# Changes to a minibinder against a Pseudomonas PrpR N-terminal domain

The target is a PrpR N-terminal domain-containing protein from Pseudomonas.

Target sequence: MRPPLSQVVVLVSHLQRPRQRSRLASLVAGLAAGYPDVHIEVLDTSVSEALQTARDLEQRGKADVFVCAGATAAYLRRHLARPVLTMRVGGGDLLRALEQAREHSSHVALLSYNRIDRDLQAMRTLFTVQVHQVAYTILEEARQAVLEVARLGCRSIIGSSTVVELAEQAGLSGIAEAITRIPGSSGWFEA

Starting binder sequence: MEEEEEDEEEEEEAREELEQLKESFEREMERLAEELKGADAEEAEEVRERMRSKFNLYYLVFRIFFADVEDIQEGFDRDLRSIYREYSQ

Co-folded model of the target and the binder:
């Protein structure tokens, strides 16, 4: 039996807005259009179910590479045989997320994997919203960060899809960052 | 300028992910190269098509998800192409 086509599986925690899942899927599909032998699938999975979902795909030969949010990626990487890559967010998608957040609140939290965004912190006087940045490295720290920013009065939380799921579990509004670093990708692969 | 220390930590994590990706690609190419040894002409063409598909997948993933790691990109590009050329004959 021949193996399936080459597959990238993007694992995204449940998003409150189906439109954001569709936007990510459309973006990924556009990137893959120049590579007809590559199939990219976006799967909506809970933080608690991500490992079992990924293992099931591995066992069935349905995944060559996984992509997911930072803390989840770090966790899965320790338990899977296939490569697990961390989604990275560019400044443009962060600005779009901030614009979306200020429509709902003037106090916004940004939960960032590994480190705070020093450029955003340096430029905070250019924004009309107060942004509270909290860094985390593991999922439990992300949960604690959600509780911390909620205690500070933040009602909107920007972060990865994992962060959005945690925020919604806490009764807060989550705003997902998107993949933004797609620098002329269709043209690059032809050179 | 203090951002240099945080950039080093992020680059170190990216290097680890890229190394895992490269090792995974090499294992896939090695496995497919073993299939070539026993293949007739039609089977060999199908295996080479799968090799190309795997190369395209790993290259696409690298270009999309590591675009901001410019100092590392050139080395990885060369390594990926070298592995592909070595095994795909």
């Amino acid at each position: 039996m021949r193996p399936p086509l080459s597959q990238v599986v993007v694992l995204v925690s449940h998003l409150q807005r189906p439109r954001q899942r569709s936007r990510l899927a459309s973006l990924v599909a556009g990137l893959a259009a120049g590579y007809p032998d590559v199939h990219i699938e976006v799967l909506d999975t809970s933080v608690s179910e991500a490992l079992q979902t990924a293992r099931d795909l591995e066992q069935r030969g349905k995944a060559d590479v996984f992509v997911c949010a930072g803390a989840t990626a770090a966790y899965l990487r320790r338990h899977l045989a296939r490569p697990v890559l961390t989604m990275r967010v560019g400044g443009g998608d962060l600005l779009r997320a901030l614009e979306q957040a200020r429509e709902h609140s003037s106090h916004v939290a940004l939960l960032s994997y590994n480190r705070i965004d020093r450029d955003l912190q340096a430029m905070r006087t250019l924004f009309t919203v107060q942004v509270h940045q909290v860094a985390y490295t593991i999922l439990e720290e992300a949960r604690q960060a959600v509780l911390e920013v909620a205690r500070l009065g933040c009602r909107s939380i920007i972060g990865s899809s994992t962060v959005v799921e945690l925020a919604e579990q806490a009764g807060l509004s989550g705003i997902a960052e998107a993949i933004t670093r797609i620098p002329g990708s269709s043209g690059w692969f032809e050179a | 300028m203090e951002e240099e220390e945080e950039d080093e930590e992020e680059e170190e994590e990216a290097r680890e992910e890229l190394e895992q990706l490269k090792e995974s690609f090499e294992r896939e190419m090695e496995r497919l190269a073993e299939e070539l040894k026993g293949a007739d002409a039609e089977e060999a063409e199908e295996v080479r098509e799968r090799m190309r598909s795997k190369f395209n997948l790993y290259y696409l993933v690298f270009r999309i998800f590591f675009a901001d790691v410019e100092d590392i990109q050139e080395g990885f590009d060369r390594d990926l192409r070298s592995i592909y050329r070595e095994y795909s004959q």

All structures and outcomes here are computed rather than measured, and real binding may differ.

## E2->S and E17->K

In the binder's first helix, E2 touches target R118, while E17 forms salt bridges with target R77 and R88 and hydrogen bonds to T86. Predicted affinity falls sharply, and the binder cannot be placed reliably. A lysine between two arginines probably turns attraction into repulsion, though the changes are not tested separately.

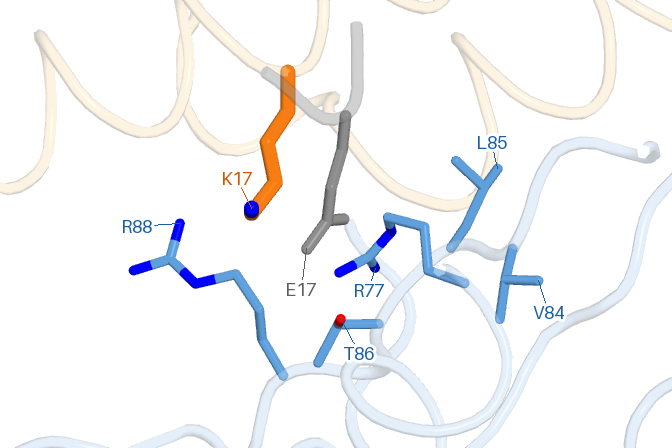
E17->K beside target R77, T86 and R88, with the old side chain gray, the new one orange and target residues blue. The close-ups each come from a single predicted structure, whose polar contacts are dashed; a bond that most other predictions lack is treated as absent in the text.

## E43->D

Binder E43, in the second helix, has no stable contact with the target. Predicted binding is essentially unchanged, so the starting design remains the template. The shorter acid makes no contact either.

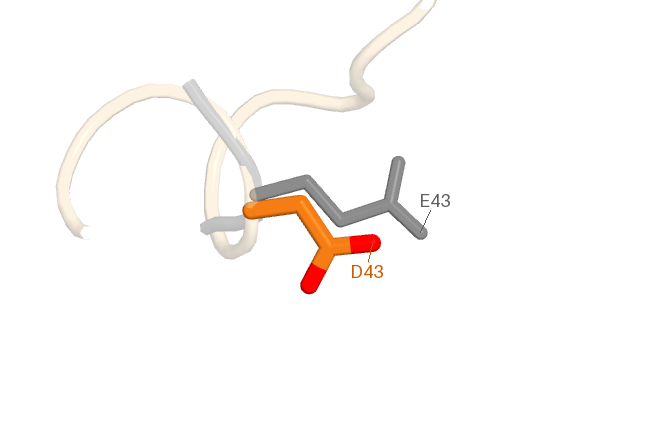
E43->D, with no target residue close enough to draw.

## R50->H

Binder R50, further along the second helix, also lacks a lasting contact. This design comes out ahead in the prediction and becomes the template. H50 only grazes target L5, which is too little to explain the gain.

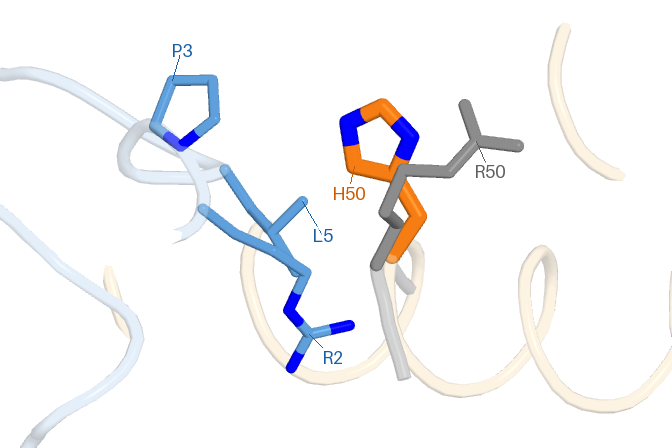
R50->H near target R2, P3 and L5.

## L57->A and Y58->R

Binder L57 lies against target S6, V8, V38 and V65, and its neighbor Y58 touches V65 and hydrogen bonds to R82. The calculation strongly disfavors the pair and finds no dependable binding position. Arginine may be a poor fit beside nonpolar V65 and positive R82, but the effect of each change is unknown.

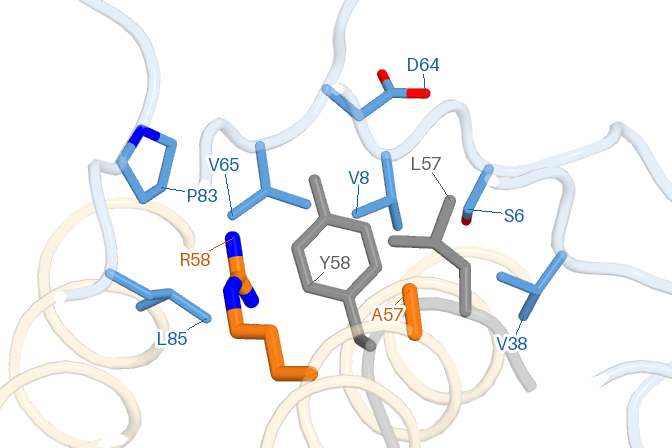
L57->A and Y58->R with target S6, V8, V38, D64 and V65.

## E17->W and F65->L

Binder E17 bridges target R77 and R88, and binder F65, at the end of the second helix, rests on target V67. Predicted binding is greatly reduced, with no well-defined complex. Tryptophan cannot pair with the arginines as an acid does, and leucine offers less nonpolar surface, so either could be responsible.

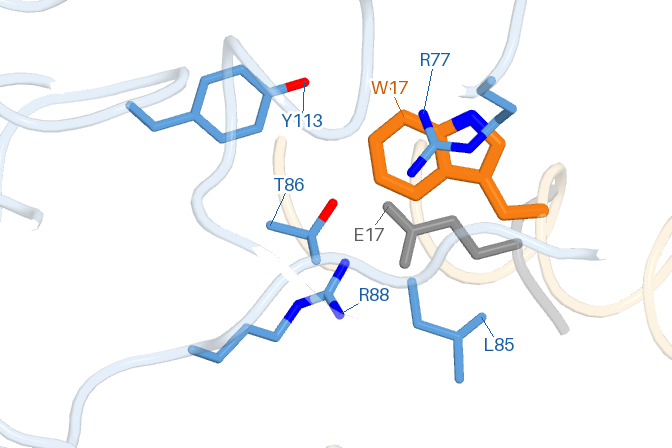
E17->W on the earlier design's pose, among target R77, T86 and R88.

## N56->I and L57->G

Binder N56 touches target Y35, and L57 covers the patch around target S6, V8 and V38. Predicted affinity rises, and both changes enter the template.

I56 reaches target V38 and F189 as well as Y35, while G57 only skims the surface. Binder F55 and Y59 gain contacts with target F189 and W188, respectively. Isoleucine plausibly suits this nonpolar patch, and glycine may let the helix settle closer, but neither can be credited alone.

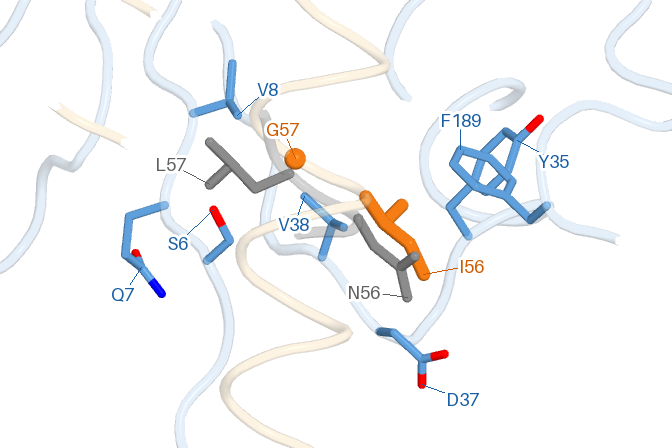
N56->I and L57->G with target S6, V8, Y35, V38 and F189.

## E17->Y

Binder E17 still holds its salt bridges to target R77 and R88 and its hydrogen bonds to T86. With tyrosine there, the design falls far behind in the prediction. Y17 touches R77 and keeps a hydrogen bond to T86, but loses the salt bridges and the bond to the T86 backbone. This isolated change suggests that the site needs a carboxylate.

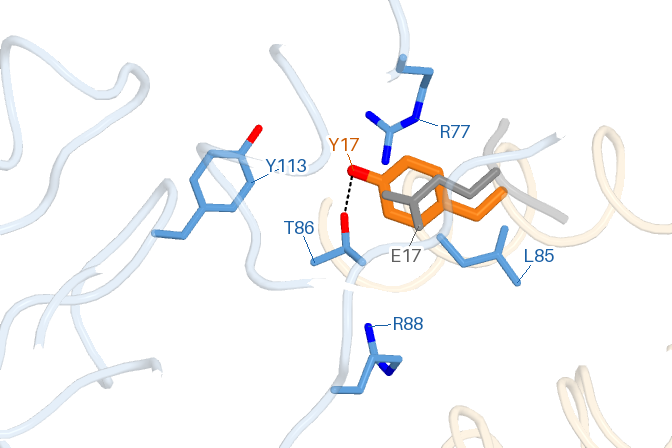
E17->Y beside target R77, T86 and R88.

## E6->W

Binder E6, near the start of the first helix, forms a salt bridge with target R118. Predicted affinity holds about level, and the template is kept. W6 finds no stable partner, so this peripheral salt bridge appears dispensable.

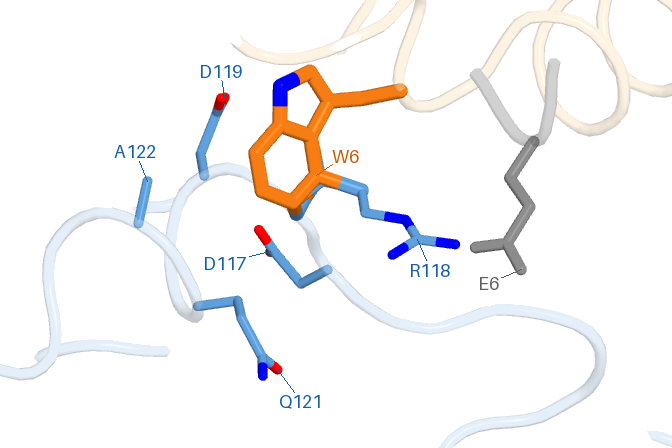
E6->W near target D117, R118 and D119.

## Q20->L and E46->G

Binder Q20 touches target P83 from the first helix, while E46, in the second, has no consistent contact. The calculation favors this design, which becomes the template. L20 lies against target R77, and G46 stays out of contact. Leucine may suit the hydrocarbon stretch of the arginine side chain, although the gain could come from either change.

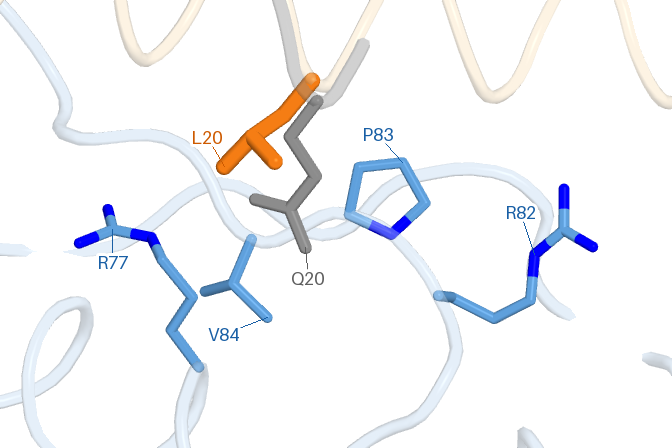
Q20->L with target R77, R82 and P83.

## E28->L and Y58->F

Binder E28 pairs with target R82 but also sits near the like charge of D64. Binder Y58 touches target D64 and V65 and hydrogen bonds to R82. Predicted binding is about the same, and neither change is kept.

L28 loses contact, while F58 still rests on D64 and V65. The polar links to R82 disappear, including one from binder S24. Either they matter little or relief of the repulsion with D64 offsets their loss.

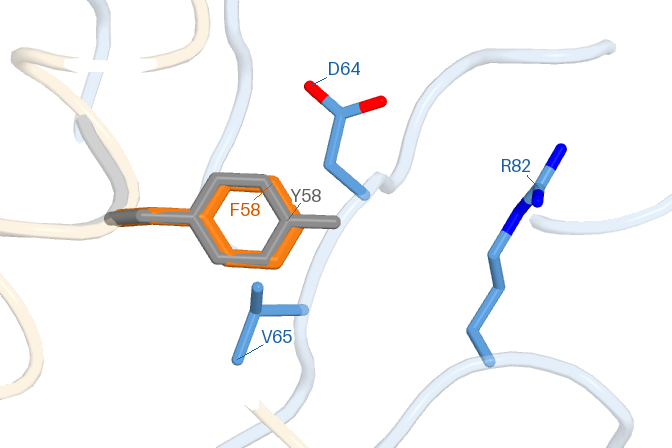
Y58->F beside target D64, V65 and R82.

## R52->L

Binder R52, in the second helix, just brushes target F189. The calculation shows no clear preference, so the template stands. L52 makes no lasting contact, which fits a position at the margin of the interface.

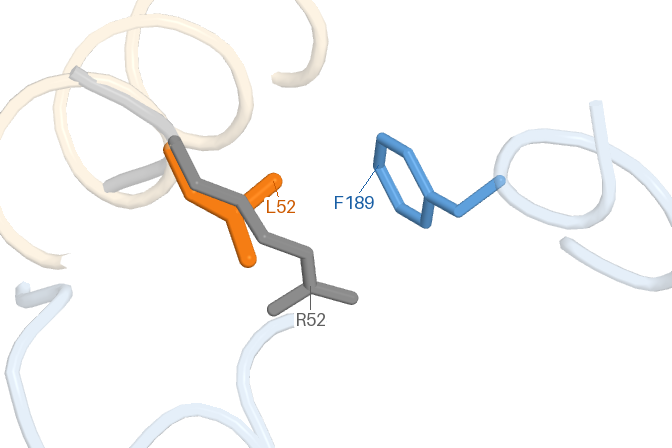
R52->L near target F189.

## E9->D and E17->A

Binder E9 forms a salt bridge with target R115, and E17 binds target R77, T86 and R88. Predicted affinity drops steeply. D9 loses its contact, although binder E10 takes over the pairing with R115, and A17 only grazes target L85. Given E17->Y, the missing carboxylate at 17 is the likelier cause.

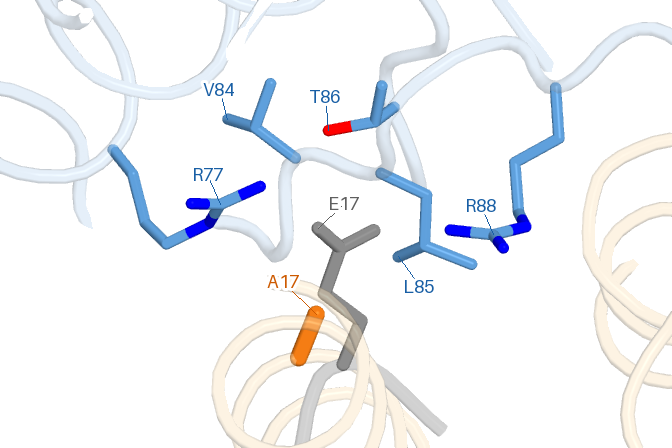
E17->A with target R77, L85, T86 and R88.

## S24->D

Binder S24, in the first helix, hydrogen bonds to target R82 and sits against P83. This design comes out far behind in the prediction, with no reliable placement. The hydrogen bond was lost earlier without evident cost, so the trouble is more likely a larger, charged group crowded near target P83 and acidic D64.

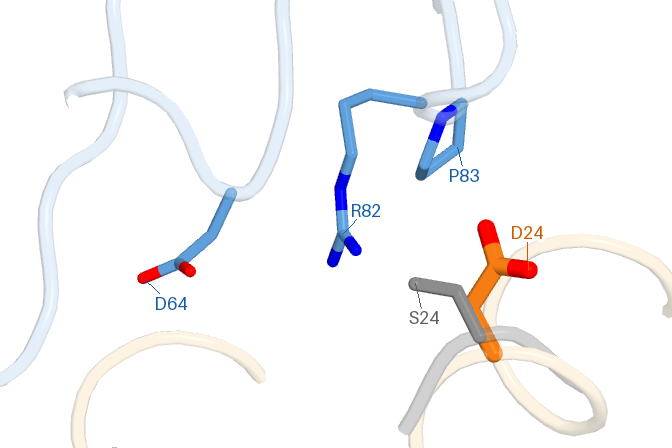
S24->D on the earlier design's pose, near target D64, R82 and P83.

## G57->W

Binder G57 lightly touches target S6, V8 and V38. Predicted binding is severely reduced, and the binder has no settled position. The starting design accommodated leucine here, but tryptophan's rigid double ring probably cannot fit between the helix and the target's strands.

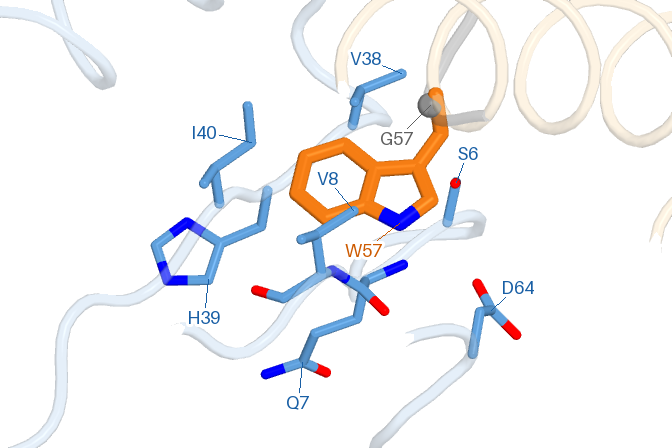
G57->W on the earlier design's pose, against target S6, V8 and V38.

## L21->K and F65->W

Binder L21 rests on target V65 and L85, and F65 nestles among target V10, V67, M87 and I179. The pair is heavily disfavored by the calculation, which yields no trustworthy complex. Lysine would bring a charge onto a nonpolar surface, and tryptophan may overfill the pocket. Either could account for the loss.

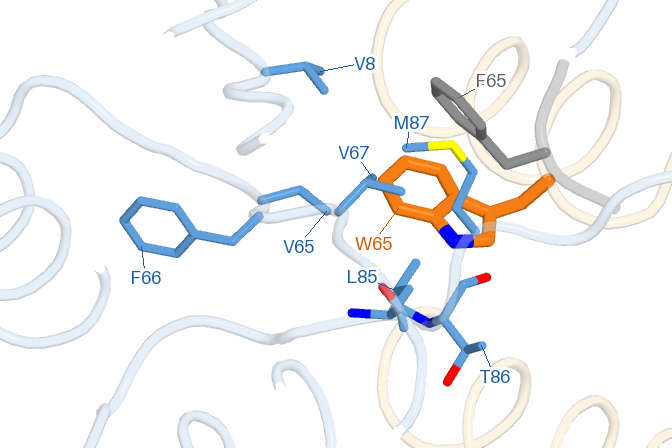
F65->W on the earlier design's pose, with target V8, V67, L85 and M87.

## E6->Q

Binder E6 now touches target R115 and R118 and forms a salt bridge with the latter. Predicted binding is effectively unchanged, and the template keeps its glutamate. Q6 preserves the contacts and hydrogen bonds to R118 and the backbone of target I116. As with tryptophan, the charge seems optional.

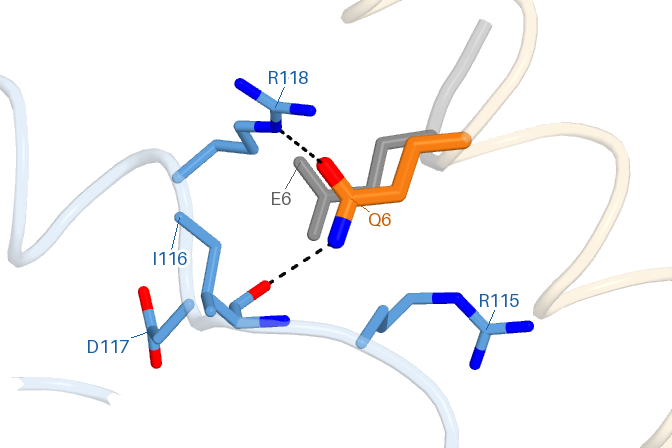
E6->Q with target R115, I116 and R118.

## F55->L and I64->L

In the binder's second helix, F55 touches target F189, and I64 contacts target L31 and I182. Predicted affinity falls, though less than in the other unfavorable designs. L55 loses F189, and L64 keeps L31 but trades I182 for V28. The lost aromatic contact or the altered fit at 64 may be the reason.

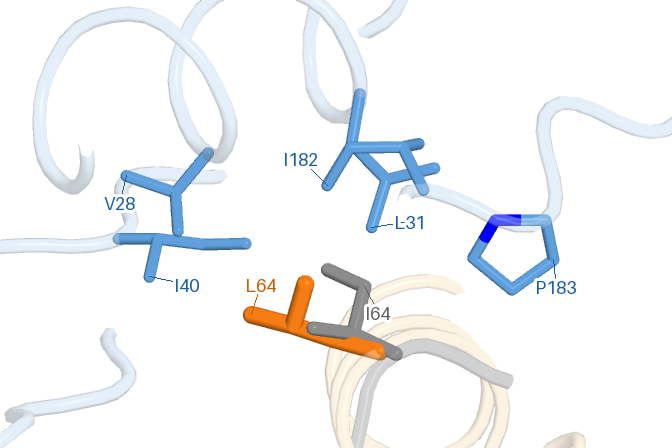
I64->L among target V28, L31 and I182.

## The best design

The best design carries Q20->L, E46->G, R50->H, N56->I and L57->G. It comes out far ahead of the start in the prediction, and its interface is modelled with confidence.

Final binder sequence: MEEEEEDEEEEEEAREELELLKESFEREMERLAEELKGADAEEAEGVREHMRSKFIGYYLVFRIFFADVEDIQEGFDRDLRSIYREYSQ

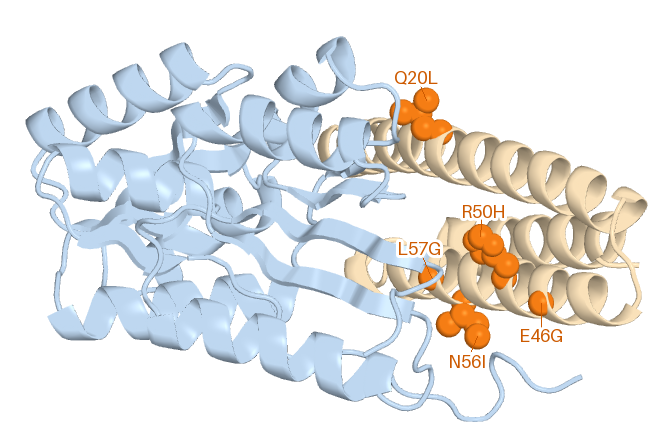
The final complex, with the target pale blue, the binder pale orange and side chains that differ from the start as orange spheres.

## What the predictions favor

The clearest preference is for glutamate at binder position 17, pairing with target R77 and R88 and hydrogen bonding to T86. Every design that replaces it falls far behind in the prediction. Further along that helix, the predictions favor a small, neutral residue at 24. They also favor keeping L20 and L21 against target R77 and L85, though both are tested only in paired changes.

The second helix supplies most of the nonpolar contact. Binder F55, I56, Y59 and L60 meet the target surface around Y35, W188 and F189, while V61, I64 and F65 cover V8, L31 and the pocket at V67. The calculation favors I56 together with G57, an uncharged aromatic ring at 58 and histidine over arginine at 50. Binder positions 6, 28, 43 and 52 tolerate the changes tried.

The changes to avoid are loss of the acid at 17, aspartate at 24 and tryptophan at 57. On the weaker evidence of paired changes, the predictions also discourage positive charge at 21 or 58, resizing F65, and leucine at both 55 and 64.